The starting design was a 64-residue minibinder with four helices, modelled against a bacterial SnoaL-like domain protein.

Target sequence: MTPDDFMRRYEAATNAHDLAGTLELIAEDAVYLFSDRTSHIGKPAIKNALAANFASIRNETYAISGLRWLAASEAVAVCIYEFRWSGEINGEAASGSGRGTSVLRRDDGHWLVAHEHLSSGGLE

Starting design: MIKELQKMSSASLVKELASAKKKGPKTKLSKKKYRSMARVLRHWASGYGGQVLMAKVIAILRMR

A model of the two together, with the target as the first chain:
């Protein structure tokens, strides 16, 4: 499995709201920084945040584009990308976009997300 | 005003927006502050991972 294949698998699990499948792709000591200015340190905190987000939106579509690798080795890979999402929140159409950085680490032959940093960019 | 609002936590800003909606802003300045708070919160919520925040913002803006 290449880092590219991993990111596509991550995208698909997120898109499907497959919490268990998504968590299998995340390191126990991972750090997630979300666009809403929250920090989630460790897999249990990340699980709670993802569960809440999946529950808040219906018919979500999520897509990553512009994937660019800044570093790649047998043990670590770092990428940046853009994301877009849309769906229904509280009966109302909602959508958003932004950019992300993901740090992947290979543990025991498996790629895992060690860090995810998402932002909406500046307000100007 | 946007700069100052962006220094607040998302939780504090949500509380301020809800309070302002409930009171109903009357002056030009308070209406501008209300709109700025909504703009900042929608911006933060528009990134991925912000679906809970977006739900909170939508609920507040629908209050009567």
């Amino acid at each position: 499995m290449t880092p590219d294949d991993f990111m596509r698998r991550y995208e698909a699990a997120t898109n499907a709201h497959d919490l268990a499948g998504t968590l299998e792709l995340i390191a126990e000591d991972a750090v997630y920084l979300f666009s809403d200015r929250t920090s989630h340190i460790g897999k249990p905190a990340i699980k709670n945040a993802l569960a809440a987000n999946f529950a808040s939106i219906r018919n979500e579509t999520y897509a990553i584009s512009g994937l660019r690798w800044l570093a790649a080795s047998e043990a670590v890979a770092v990428c940046i990308y853009e994301f877009r999402w849309s769906g229904e929140i509280n009966g109302e159409a909602a959508s958003g976009s932004g950019r992300g950085t993901s740090v992947l680490r290979r543990d025991d032959g498996h790629w895992l997300v060690a860090h995810e940093h998402l932002s909406s960019g500046g307000l100007e | 005003m946007i700069k100052e609002l962006q220094k607040m936590s998302s939780a504090s800003l949500v509380k301020e927006l809800a309070s302002a909606k409930k009171k109903g802003p009357k002056t030009k300045l308070s209406k501008k502050k209300y709109r700025s708070m909504a703009r900042v919160l929608r911006h933060w919520a528009s990134g991925y991972g912000g679906q809970v925040l977006m739900a909170k913002v939508i609920a507040i803006l629908r209050m009567r």

The loop between the binder's third and fourth helices placed Tyr48 in a largely aromatic pocket formed by target Thr14, Tyr62, Phe83, Trp85 and Leu118. The first and third helices rested against target Arg37 and Leu123. The fourth ran past target Asn53 and Ile89 and ended with binder Arg62 in a salt bridge to target Glu92. All structures and binding effects described here came from computation, not measurement.

The first variant swapped binder Arg39 to Val and Trp44 to Gln, and predicted affinity fell. Arg39 had packed against target Leu123, and Trp44 against target Arg37. Both replacements were smaller and may have covered less surface, but the variant had no reliable placement to inspect. The starting design remained the current lead.

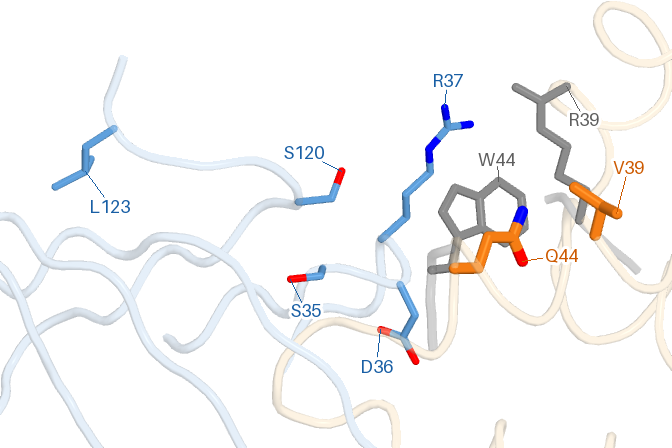
Trp44 to Gln and Arg39 to Val near target Arg37 and Leu123, with old side chains gray, new ones orange and target residues blue. Here and below, any dashes link polar atoms that lie close in one sampled model; the description keeps to bonds found in a majority of the models.

Binder Ser10 to Thr and Tyr48 to Arg came next, and were predicted to stabilize the complex. Ser10 had only grazed target Asp36, whereas Thr10 hydrogen-bonded to its backbone. Arg48 kept the pocket packing except at target Leu118, and added hydrogen bonds to target Thr14 and a salt bridge to target Glu60. Arginine can lie against aromatic rings while its charged tip reaches polar partners, which may suit this pocket. Binder Met8, Trp44 and Ser46 also gained hydrogen bonds. Neither swap could take sole credit, and both entered the current lead.

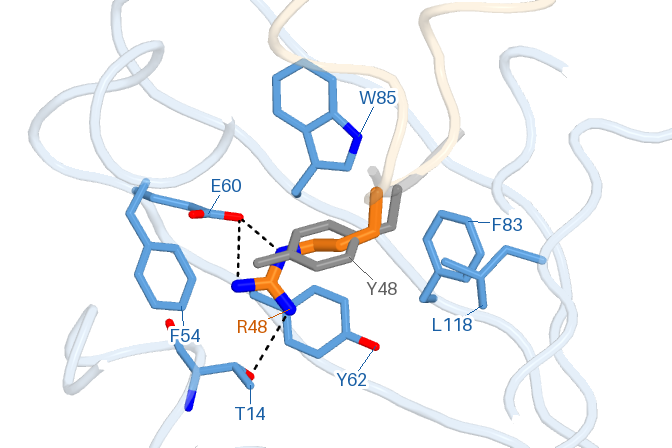
Tyr48 to Arg among target Thr14, Glu60, Tyr62, Phe83 and Trp85.

With binder Arg48 to His, Gly50 to Glu, Met54 to Trp and Arg62 to Tyr, predicted affinity fell steeply. No dependable complex emerged. The swaps removed the arginines paired with target Glu60 and Glu92, put an acid near target Asp36, and added bulk where Met54 had met target Trp85 and Ile89. Any of these could have contributed.

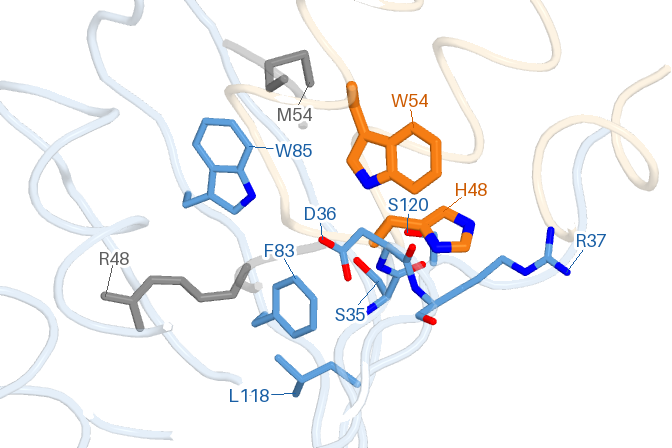
Arg48 to His and Met54 to Trp, overlaid on the earlier pose, with target Phe83, Trp85 and Leu118.

Binder Arg62 to Gln, on its own, was predicted to be very harmful. From the end of the fourth helix, Arg62 had hydrogen-bonded to the backbone of target Asn90 and both packed and paired with target Glu92. Glutamine can donate hydrogen bonds but has no charge, so this particular design may have relied on the salt bridge. The model could not place the variant with confidence.

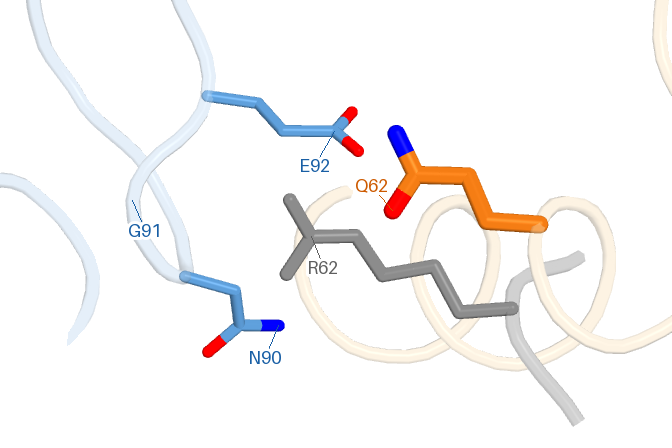
Arg62 to Gln, overlaid on the earlier pose, beside target Asn90 and Glu92.

Swapping binder Arg48 to Met, Gly49 to Trp, Ile58 to Leu and Arg62 to Glu was predicted to diminish binding greatly. Methionine could not replace the salt bridge in the pocket, and Glu62 would face a like charge in target Glu92. Gly49 had lain close to target Phe34, Asp36, Asn53 and Leu118, perhaps leaving little room for tryptophan. Without a credible complex, these remained possibilities.

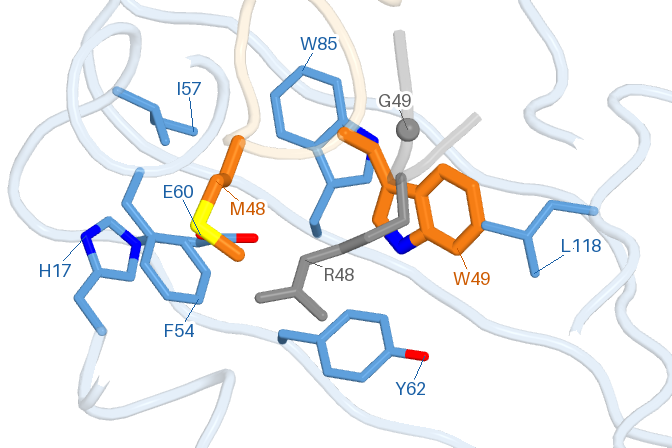
Arg48 to Met and Gly49 to Trp, overlaid on the earlier pose, with target Glu60, Tyr62, Trp85 and Leu118.

Binder Ile58 to Met left predicted affinity about the same. Isoleucine had packed on target Ile89 from the fourth helix, and the longer methionine also reached target Glu92 and Ala94. Elsewhere, binder Trp44 and Arg48 gained contacts while binder Gln51 lost its packing on target Asn53. Either hydrophobic side chain seemed adequate, and the current lead kept Ile58.

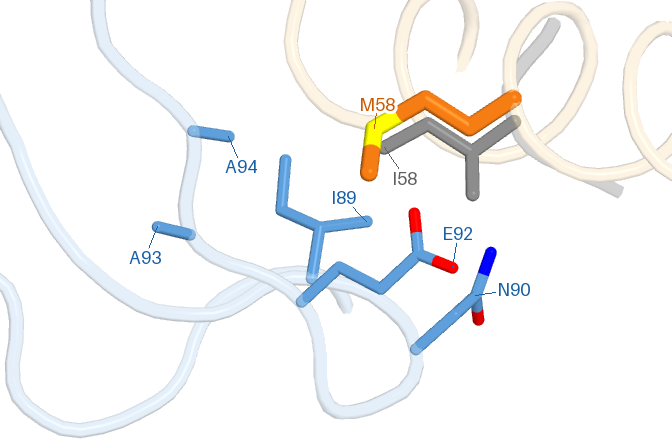
Ile58 to Met beside target Ile89, Glu92 and Ala94.

Binder Gly49 to Arg together with Gly50 to Ala was predicted to destabilize the complex severely. Both loop glycines had only brushed the target, around its Asp36 and Asn53. Glycine permits tight turns and close approach, so a large residue at 49 may have crowded the site or distorted the loop. The pose was uncertain, and the two effects could not be separated.

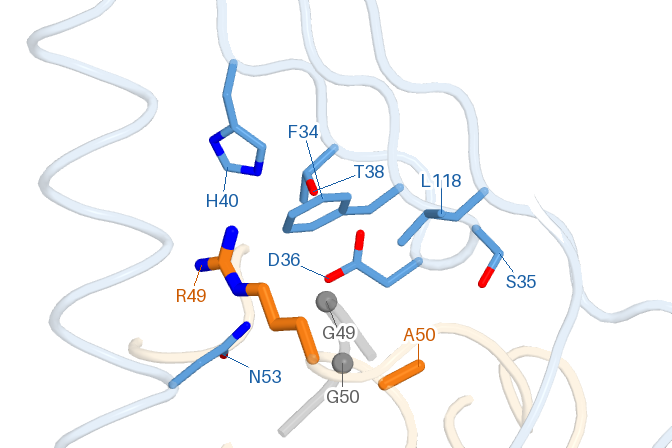
Gly49 to Arg and Gly50 to Ala near target Phe34, Asp36, Asn53 and Leu118.

When binder Gln51 was swapped to His, predicted affinity rose. At the start of the fourth helix, glutamine had packed on target Asn53, Ile57 and Trp85 and hydrogen-bonded to target Asn53 and Glu60. Histidine kept all of this and added packing on Glu60, although binder Val52 lost a backbone hydrogen bond to target Asn53. A flat, polar ring probably filled the site better while still satisfying the acid. His51 joined the current lead.

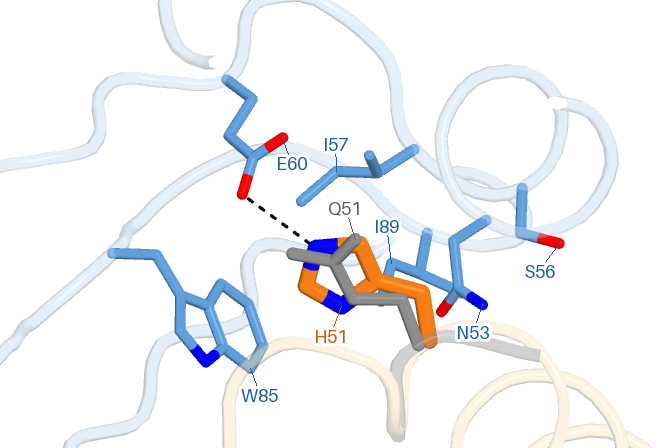
Gln51 to His among target Asn53, Ile57, Glu60 and Trp85.

The combination of binder Gln6 to Leu, Arg39 to Val, Gly50 to Pro and Ala59 to Thr was predicted to be strongly harmful. Gln6 had made a backbone hydrogen bond with target Arg37, Arg39 had leaned on target Leu123, and Ala59 had scarcely met target Asn90. Proline restricts the backbone and may have bent the loop unfavorably, but no trustworthy pose was available to single out a cause.

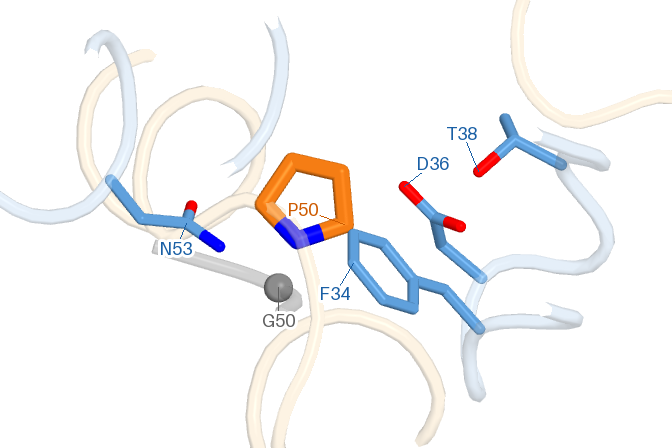
Gly50 to Pro near target Phe34, Asp36 and Asn53.

Binder Arg62 to Gln was then tried alone on the His51 design, and predicted affinity dropped sharply. The complex was again unresolved. The better fit at position 51 apparently did not make up for losing the charge pairing with target Glu92.

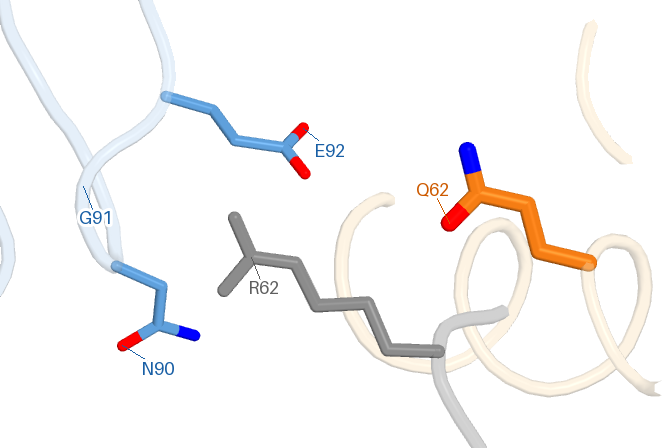
Arg62 to Gln beside target Asn90, Gly91 and Glu92, shown on the earlier pose.

A variant carrying binder Gly47 to Asp, His51 to Val, Leu53 to His and Arg62 to Lys was predicted to diminish binding heavily. Gly47 had made backbone hydrogen bonds with target Ser35 and Ser120, and Leu53 had packed on target Asp36. Valine could not reproduce the bond from His51 to target Glu60. Lysine preserved the charge at 62, but amid so many changes, and with no secure pose, its own effect was unknown.

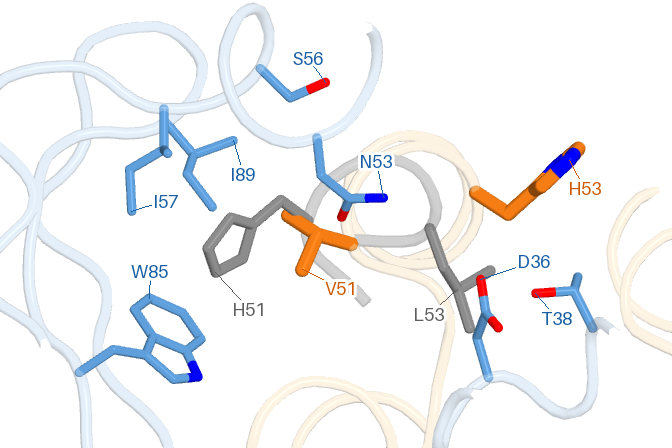
His51 to Val and Leu53 to His, shown on the earlier pose, with target Asp36, Asn53, Ile57 and Trp85.

Binder Gln6 to Ile, a single swap in the first helix, was predicted to destabilize the complex markedly. Gln6 had contributed only a backbone hydrogen bond with target Arg37, which does little to explain so large an effect. Isoleucine branches close to the backbone and may have fitted poorly, though the model offered no convincing placement to check.

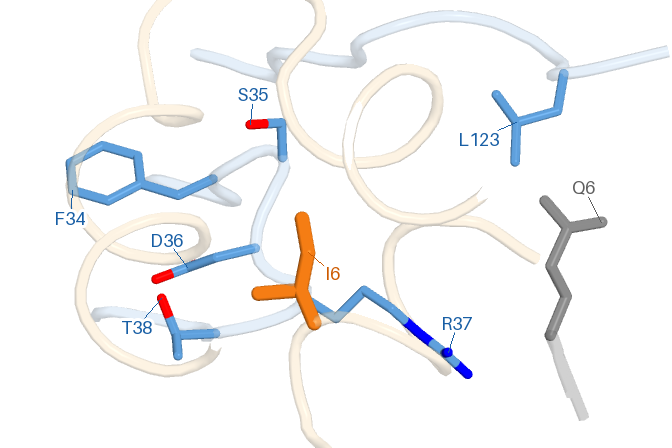
Gln6 to Ile, shown on the earlier pose, near target Asp36, Arg37 and Leu123.

Predicted affinity fell a long way with binder Lys15 to Ala and Arg62 to Gln, and the binder found no settled position. Lys15, in the second helix, had no consistent target contact. The swap opposite target Glu92 was the likelier cause, since it had given the same result alone.

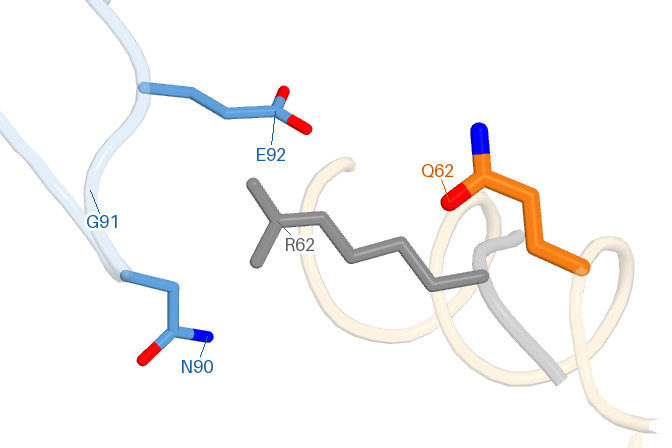
Arg62 to Gln next to target Asn90 and Glu92, superimposed on the earlier pose.

Binder Gln6 to Met, Ala18 to Arg, Arg48 to Tyr and Leu61 to Glu were together predicted to be harmless, with no clear gain. Met6 kept the backbone bond with target Arg37 and added packing on target Leu123. Tyr48 gave up the salt bridge to target Glu60 and the bonds to Thr14, but regained Leu118 and made backbone bonds with Ser35. Binder positions 18 and 61 made no lasting contact. Binder Arg42 gained a salt bridge to target Glu92, while a few contacts elsewhere were lost. Gains and losses seemed to balance, and the current lead was unchanged.

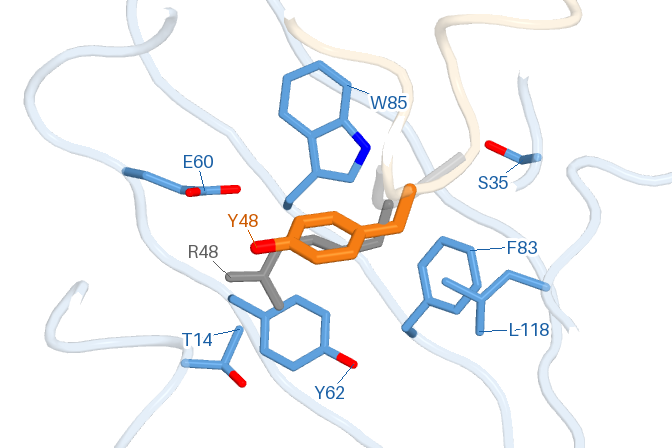
Arg48 to Tyr among target Thr14, Ser35, Glu60, Tyr62, Trp85 and Leu118.

Pairing binder Gly50 to Ala with Arg62 to Gln was predicted to be highly harmful. No reliable complex formed in the model. A methyl group near target Asp36 and Asn53 evidently did not offset removing the arginine that faced target Glu92.

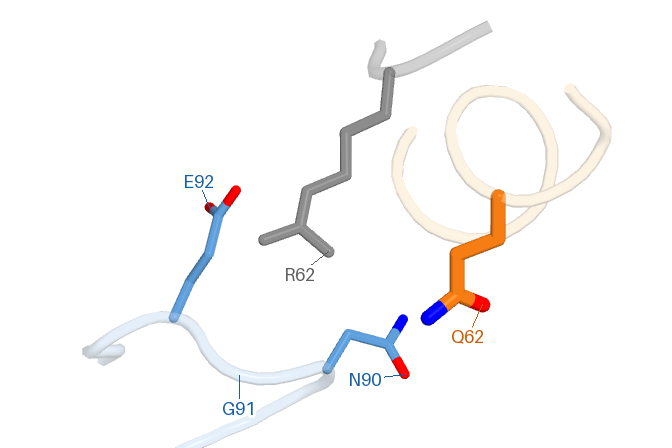
Arg62 to Gln with target Asn90, Gly91 and Glu92, superimposed on the earlier pose.

Binder Ser19 to Lys, Gly50 to Ala, Leu61 to Glu and Arg62 to Gln were predicted to boost binding. Ala50 now packed on target Asp36, and Gln62 kept the bond to the backbone of target Asn90 while losing the salt bridge. Only Lys19 and Glu61 distinguished this from the preceding variant, so one or both made the difference. The contacts did not explain why: Lys19 had no stable target contact, and Glu61 sat near the like charge of target Glu92. A swap's predicted effect could thus depend heavily on the surrounding sequence. All four entered the current lead.

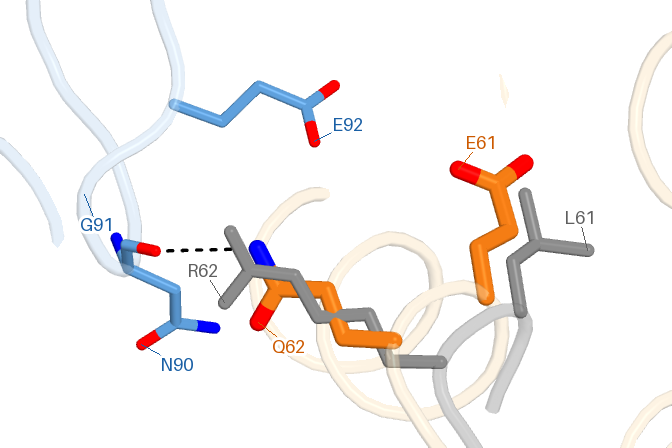
Arg62 to Gln and Leu61 to Glu beside target Asn90 and Glu92.

Binder Gln6 to Lys, Val40 to Asp, Arg42 to Gln and Ile58 to Leu made predicted affinity fall drastically. Lys6 would bring a positive charge near target Arg37, and Asp40 would put an acid where valine had packed on target Leu123. Gln42 removed the remaining salt bridge to target Glu92, on which Ile58 had also packed. With the pose in doubt, no one swap could be blamed.

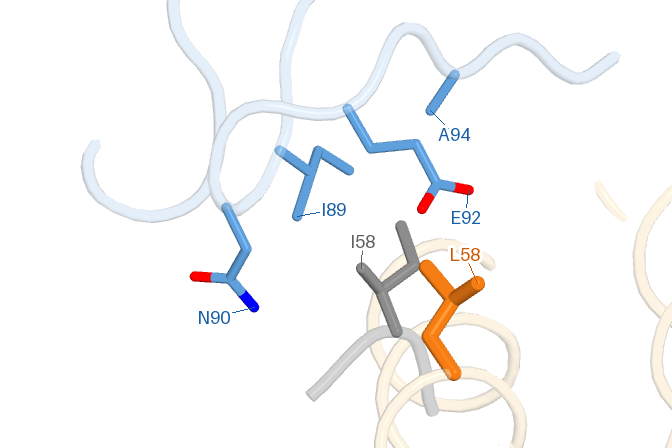
Ile58 to Leu, superimposed on the earlier pose, near target Ile89, Glu92 and Ala94.

The best design overall therefore carried Ser10 to Thr, Ser19 to Lys, Tyr48 to Arg, Gly50 to Ala, Gln51 to His, Leu61 to Glu and Arg62 to Gln. Its interface was modelled with confidence, and its predicted binding was far better than the starting design's.

Final design: MIKELQKMSTASLVKELAKAKKKGPKTKLSKKKYRSMARVLRHWASGRGAHVLMAKVIAIEQMR

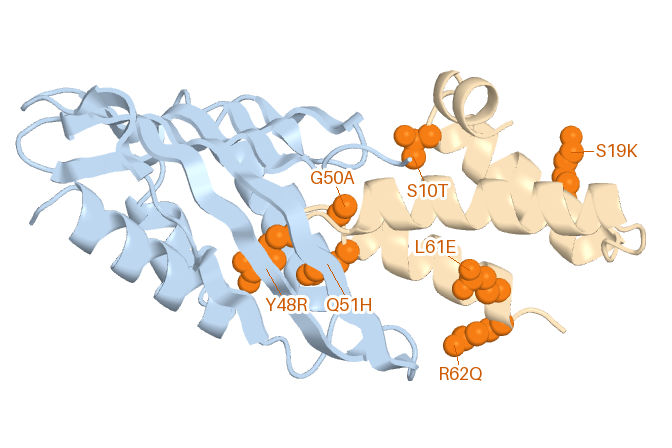
The whole final complex, with the target pale blue, the binder pale orange and side chains that differ from the start as orange spheres.

For this target, the predictions favor a large side chain at binder position 48 in the pocket lined by target Tyr62, Phe83 and Trp85. Arginine also reached target Thr14 and Glu60, though tyrosine was workable. They favor histidine at binder 51, packing and hydrogen-bonding at target Glu60, and a compact loop with glycine at 47 and 49 and glycine or alanine at 50. The best design also held hydrophobic residues at binder 54 and 58 against target Ile89, packed binder 39, 40 and 43 on target Leu123, and used Thr10 and Trp44 along target Ser35 to Arg37.

The predictions also favor a positive partner for target Glu92. Arg62 could be given up only in one combination of swaps, where binder Arg42 supplied a salt bridge. They argue against isoleucine at binder 6 and against removing Arg62 on its own. Bulky, charged or proline replacements for the loop glycines are also best avoided, although these were tested only alongside other swaps.